# A helical minibinder for a Lachnospiraceae DUF4854 protein

The target was a DUF4854 domain-containing protein from Lachnospiraceae, possibly represented here by a single domain. Its site combined aromatic and aliphatic side chains on β-strands with helices bearing both hydrophobic and polar residues.

Target sequence: MEDFVNSDIMQQQLETQLASLEGSGIALNLTAEDNKLIYNFTIEDADLSAALAADPSTLESSLQSQASTFESVASSLKAAVEVENPVVVVRYLDNTGAEIVAQEFAG

Starting binder, 77 residues: SREELVFTVRAAAMKLAVNLLVLKFALESEEEPSPEELERYRRRLQRRFIREFRRDARRFGYSRRAVRIYEDVLTAQ

Modelled complex:
Amino acid sequence: MEDFVNSDIMQQQLETQLASLEGSGIALNLTAEDNKLIYNFTIEDADLSAALAADPSTLESSLQSQASTFESVASSLKAAVEVENPVVVVRYLDNTGAEIVAQEFAG
Amino acid sequence: SREELVFTVRAAAMKLAVNLLVLKFALESEEEPSPEELERYRRRLQRRFIREFRRDARRFGYSRRAVRIYEDVLTAQ
């Protein structure tokens, strides 16, 4: 998984994507851990972070409504990376870097 | 293909970003937006990100399939 995330083409996409989100109050970081592809979304605003952390079910429901999208990403990873049983993780982090919620998706 | 995977991963990330930005819009509004207002804002974000991706596709020579994947993933329910 790490080689895919660190590939030149994937890093170019992430750089372009970060530019699109500049000034929006959210930041994306894509990381890899063993068989896991990890979307790390940081909520930069302290008030928004506090509101979402106080009611994590809002973000949980949003993630569950998109399960088919991330199951499809995990399925596509099976065909293209040399990792057995790839997993997609989506993490929301508050403005201090603390986890609000995370969910795992498999294909 | 590896190209299809890269653009699927990118599109899925932007789909999450759209959802989070719509939520941020709702929470920052002085009055709670109607469902129609939220949907209009979502479509505006989607159109912006698709336009930006099409610009990138012209600059970097992405295939027509790559553009289709991005648009389909980003706009899927």

Nothing was measured in a laboratory: the structures were predicted, and each effect was judged from the computed interface. Each variant was made from the best design so far and compared with it, and changes always refer to binder residues.

## 1. L23A

Binder L23, in helix 1, rested against target L52 and T58. With alanine there, the variant came out ahead in the prediction and became the best design so far. A23 only grazed target L48, while binder L27, a turn along, gained contacts with target D47 and A51. The smaller side chain may have let this end of the helix settle more comfortably.

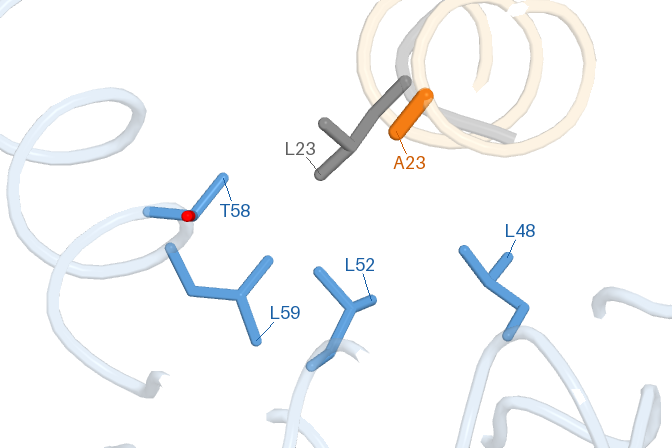
L23A with target L48, L52, T58 and L59, showing the old side chain in gray, the new in orange and target residues in blue. Only one of the repeated predictions is pictured each time, with dashes for its possible hydrogen bonds; the text goes by what most predictions agree on, which may be fewer bonds.

## 2. V6L and F53N

In binder helix 1, V6 lay against target F4, I9, M10 and Q13; in helix 2, F53 just reached target Q13. The variant scored about level and was set aside. L6 kept the three hydrophobic partners, and N53 made no lasting contact. Leucine apparently offered this patch little that valine did not.

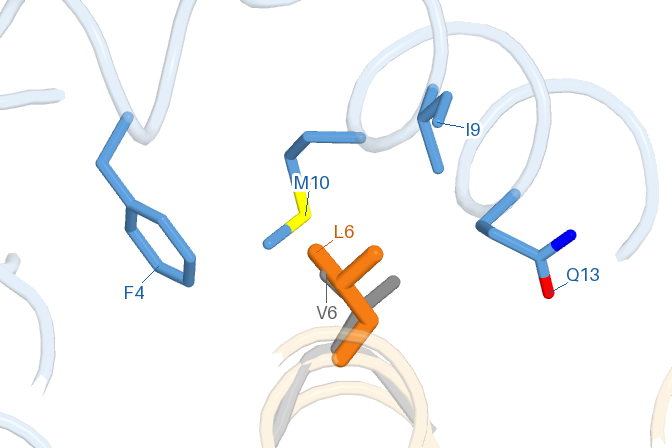
V6L with target F4, I9, M10 and Q13.

## 3. R2Q, V6I and L20M

Binder R2 skimmed target D3, F4, S7 and A80, V6 occupied the patch around target I9, and L20 met target I26, F41 and Y92. The prediction hardly moved, and none of the changes was kept. Q2 remained peripheral, I6 retained valine's partners, and M20 added target I43 and L52. Methionine's longer reach brought no evident benefit in this combination.

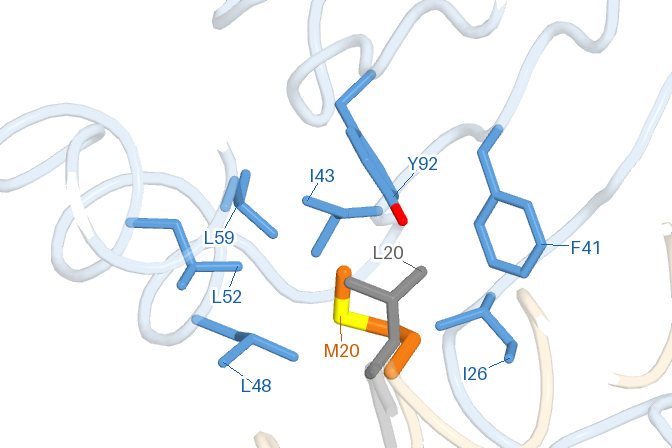
L20M among target I26, F41, I43, L52 and Y92.

## 4. K24A and R48A

Binder K24, in helix 1, hydrogen-bonded to the backbone of target S24 and leaned on target L48. Binder R48, in helix 2, bonded to the backbone of target S20. The double change scored far below the best design so far and was discarded. Both bonds vanished, although A24 still touched target L48. Binder A17 and L20 also lost their respective contacts with target L21 and F41, suggesting that removing the polar tethers disturbed the hydrophobic packing. Neither change was tested alone.

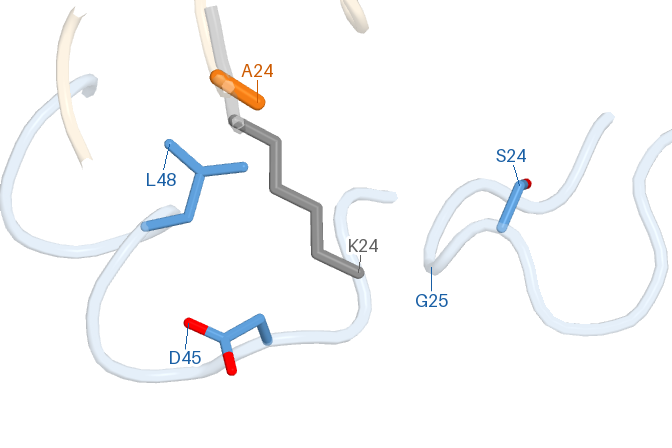
K24A with target S24, G25, D45 and L48.

## 5. E52R and F60Q

On binder helix 2, E52 hydrogen-bonded to target S20 and F60 lay against target T16. Together these changes were expected to hurt, and they were dropped. R52 touched target S20 without a hydrogen bond, Q60 brushed target Q12, and binder R48 lost its backbone bond. Placing a second arginine one turn from R48 may have upset this polar cluster, though F60Q could have contributed.

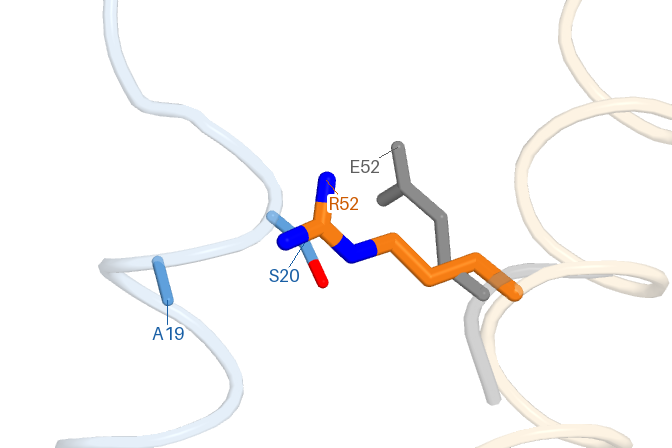
E52R beside target A19 and S20.

## 6. F53V and F60Y

Binder F53 made only glancing contact with target Q13, while F60 rested on target T16. This variant scored above the best design so far, and both changes were carried forward. V53 had no persistent target contact, Y60 lightly touched target Q12, and binder R2 now lay against target F4. These contacts did not readily explain the gain.

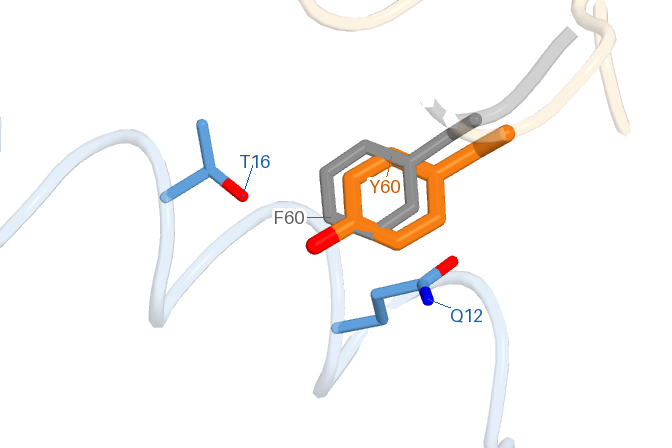
F60Y with target Q12 and T16.

## 7. L5A

Near the start of helix 1, binder L5 contacted target F4, S76 and L77. Shortening it made little predicted difference, so leucine stayed. A5 lost target L77, but binder T8 gained target V73 and S76, perhaps compensating for the missing bulk.

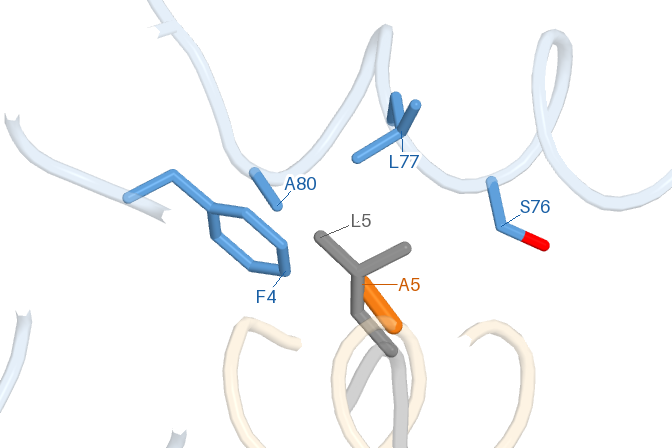
L5A with target F4, S76, L77 and A80.

## 8. A13W and A17V

Midway along helix 1, binder A13 faced target Y39 and A17 faced target L21. The larger pair came out behind in the prediction and was not retained. W13 touched a broad patch including target M10, L14, L28, L30 and F41, and V17 added target L28. Binder M14, however, lost target L21. The added bulk probably altered how the helix sat against the strands, so more contact did not mean a better fit.

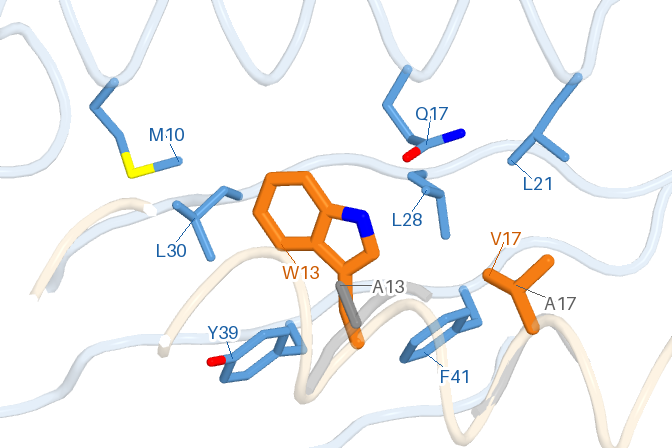
A13W and A17V among target M10, Q17, L21, L28, L30, Y39 and F41.

## 9. L27Y

Binder L27, late in helix 1, lay across target D47, L48 and A51. Tyrosine was expected neither to help nor to hurt, and was not adopted. It preserved those contacts and hydrogen-bonded to the backbone of target D47, but binder K24 lost its salt bridge to target D45. The two effects may have cancelled.

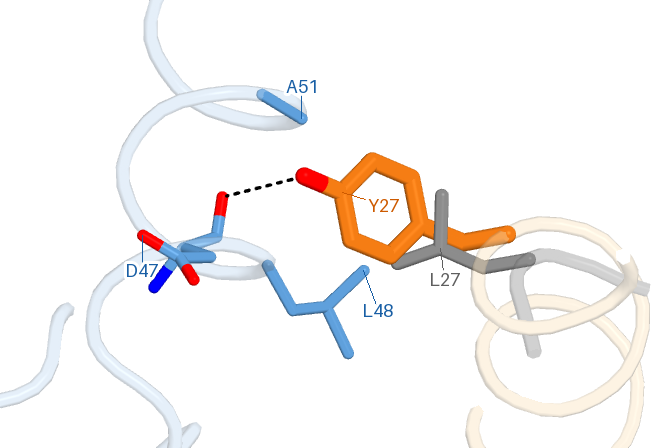
L27Y with target D47, L48 and A51.

## 10. Y62F

From a binder loop, Y62 touched and hydrogen-bonded to target Q13. Removing its hydroxyl left the prediction essentially unchanged, and tyrosine remained. F62 rested against target I9 and Q13, suggesting that the hydrogen bond was dispensable.

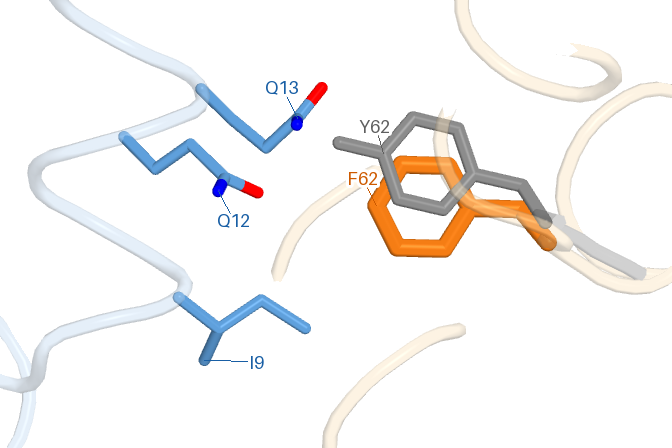
Y62F with target I9, Q12 and Q13.

## 11. V9I

Binder V9, in helix 1, nestled among target F4, M10, L30, L37 and Y39, with a backbone hydrogen bond to Y39. Isoleucine scored on a par with it and was not kept. I9 preserved the bond and traded target L30 for V73. This hydrophobic pocket seemed to accept an extra carbon without rewarding it.

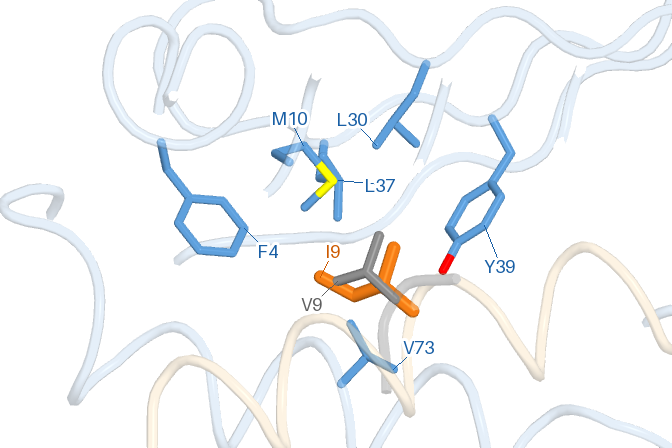
V9I among target F4, M10, L30, L37, Y39 and V73.

## 12. R2I, R48Q and Y62L

Binder R2 leaned on target F4, R48 bonded to the backbone of target S20, and Y62 bonded to target Q13. The triple change came out about even, leaving the best design so far in place. I2 still met target F4, but Q48 and L62 gave up both hydrogen bonds. Neither bond appeared essential, although new contacts from binder D56 and Y60 to target T16 and Q12 may have compensated.

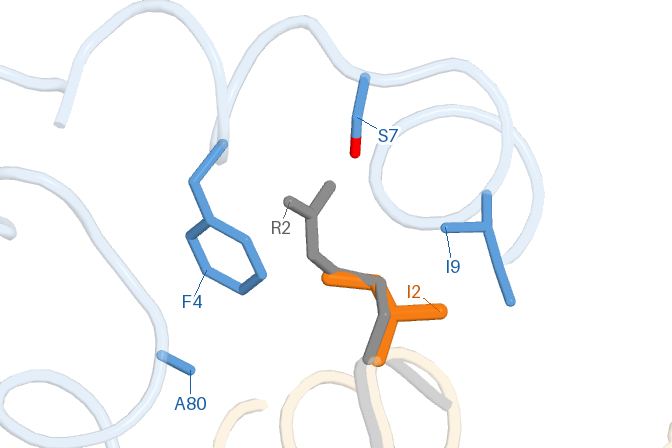
R2I with target F4, S7, I9 and A80.

## 13. R2A, L5A and R10M

Binder R2 touched target F4, and L5 touched target F4, S76 and L77. Further along helix 1, R10 hydrogen-bonded to target Q13, lay against T16 and made a backbone hydrogen bond with Q17. The combination was expected to help, and all three changes were carried forward.

The new binder M10 fitted against target M10, Q13, L14 and Q17. A2 scarcely reached the target and A5 kept target F4 and S76, while binder T8 gained target V73 and S76 and binder D56 bonded to target T16. Flexible, uncharged methionine plausibly suited this partly hydrophobic surface better than arginine. L5A alone had been neutral, but the shares of the three changes could not be separated.

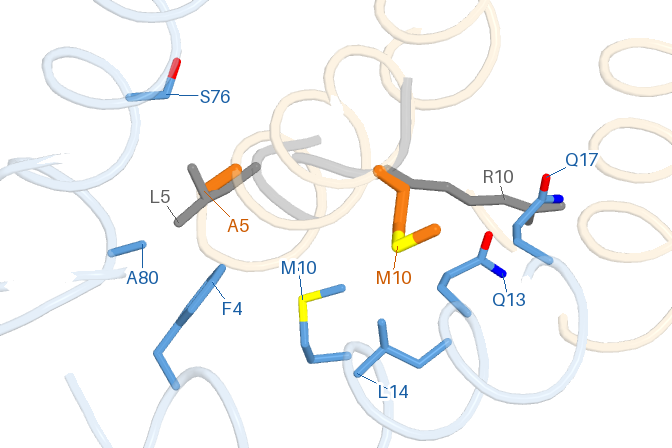
R10M and L5A with target F4, M10, Q13, L14, Q17 and S76.

## 14. F7H, M14Q and Y70Q

In binder helix 1, F7 covered target Q13 and M14 met target L21; from helix 3, Y70 hydrogen-bonded to target Q17. The variant scored below the best design so far and was dropped. H7 and Q14 formed hydrogen bonds to target Q13 and Q17 respectively, while Q70 only grazed Q13. Such bonds compete with water and may not have repaid the lost nonpolar packing and tyrosine bond.

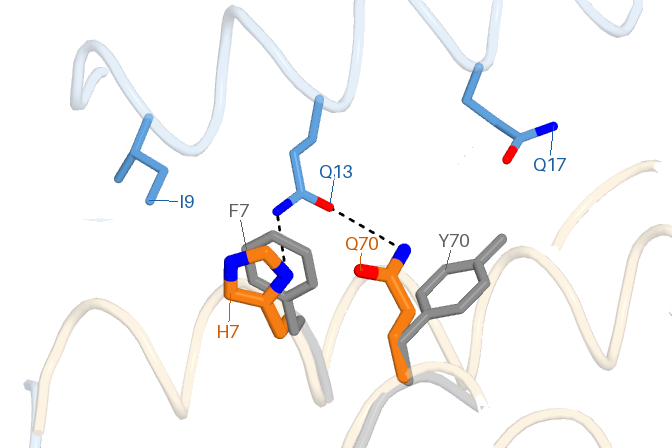
F7H and Y70Q with target I9, Q13 and Q17.

## 15. A12V and R48F

Binder A12, in helix 1, sat against target F70, and R48 bonded to the backbone of target S20. The prediction showed no clear shift, so neither change was kept. V12 added target Y39 and V73, while F48 touched target S20 without bonding. Binder T8 lost its packing and K15 its bond to target Q66, possibly offsetting the additions.

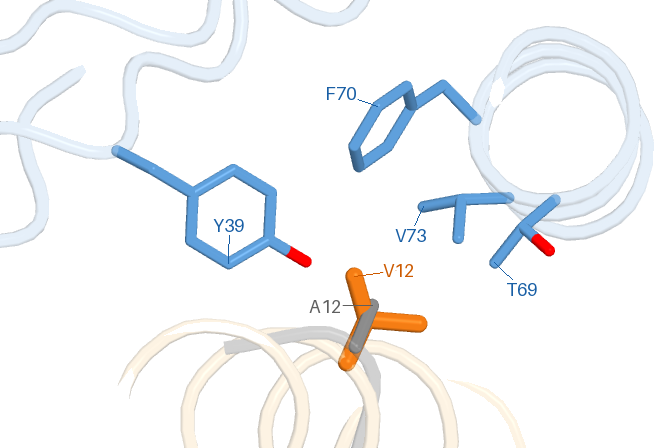
A12V with target Y39, T69, F70 and V73.

## 16. K24H and E28H

Binder K24 bonded to the backbone of target S24 and formed a salt bridge with target D45, which also lay near the like charge of binder E28. The histidine pair scored about the same and was not adopted. Both histidines hydrogen-bonded to target D45. Relief of charge repulsion may have balanced the loss of lysine's interactions.

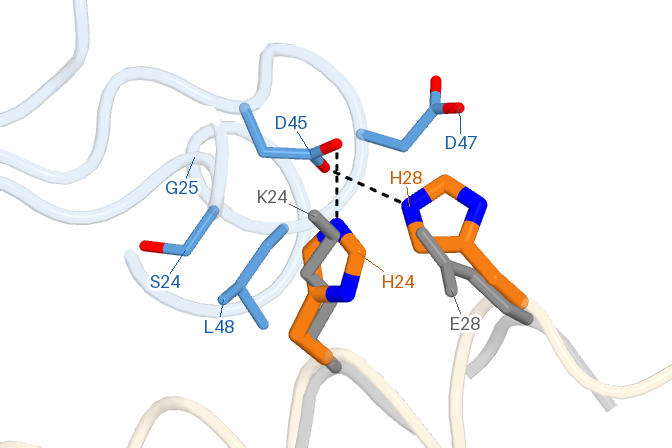
K24H and E28H with target S24, G25, D45, D47 and L48.

## The final design

Variant 13 was the best overall, carrying R2A, L5A, R10M, L23A, F53V and F60Y. It came out far ahead of the starting binder, and its interface was predicted with confidence.

Final sequence: SAEEAVFTVMAAAMKLAVNLLVAKFALESEEEPSPEELERYRRRLQRRFIREVRRDARRYGYSRRAVRIYEDVLTAQ

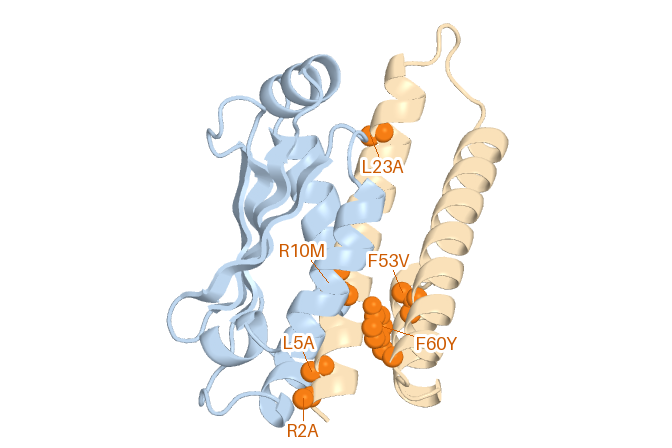
The final complex, with the target in pale blue, the binder in pale orange and side chains that differ from the start as orange spheres.

## What this target wants from a binder

The predictions favored a hydrophobic face on helix 1. Binder V6 and V9 covered the patch around target F4 and M10, while binder L16 and L20 met the aromatic surface of target F41, F70 and Y92. Variants with larger side chains at binder positions 6, 9, 12 or 20 gained nothing. Alanine was favored at 23 and jointly at 13 and 17. Methionine at 10 was favored alongside alanines at 2 and 5, as was the pairing of V53 with Y60.

Around this face, the favored design placed a hydrogen-bonding side chain at binder position 24 near target S24 and D45, and glutamate at 52 beside target S20. Binder R48 was replaceable while K24 remained. The combinations to avoid, according to the predictions, were alanines at both 24 and 48, added bulk at 13 and 17, E52R with F60Q, and polar replacements for binder F7, M14 and Y70 together.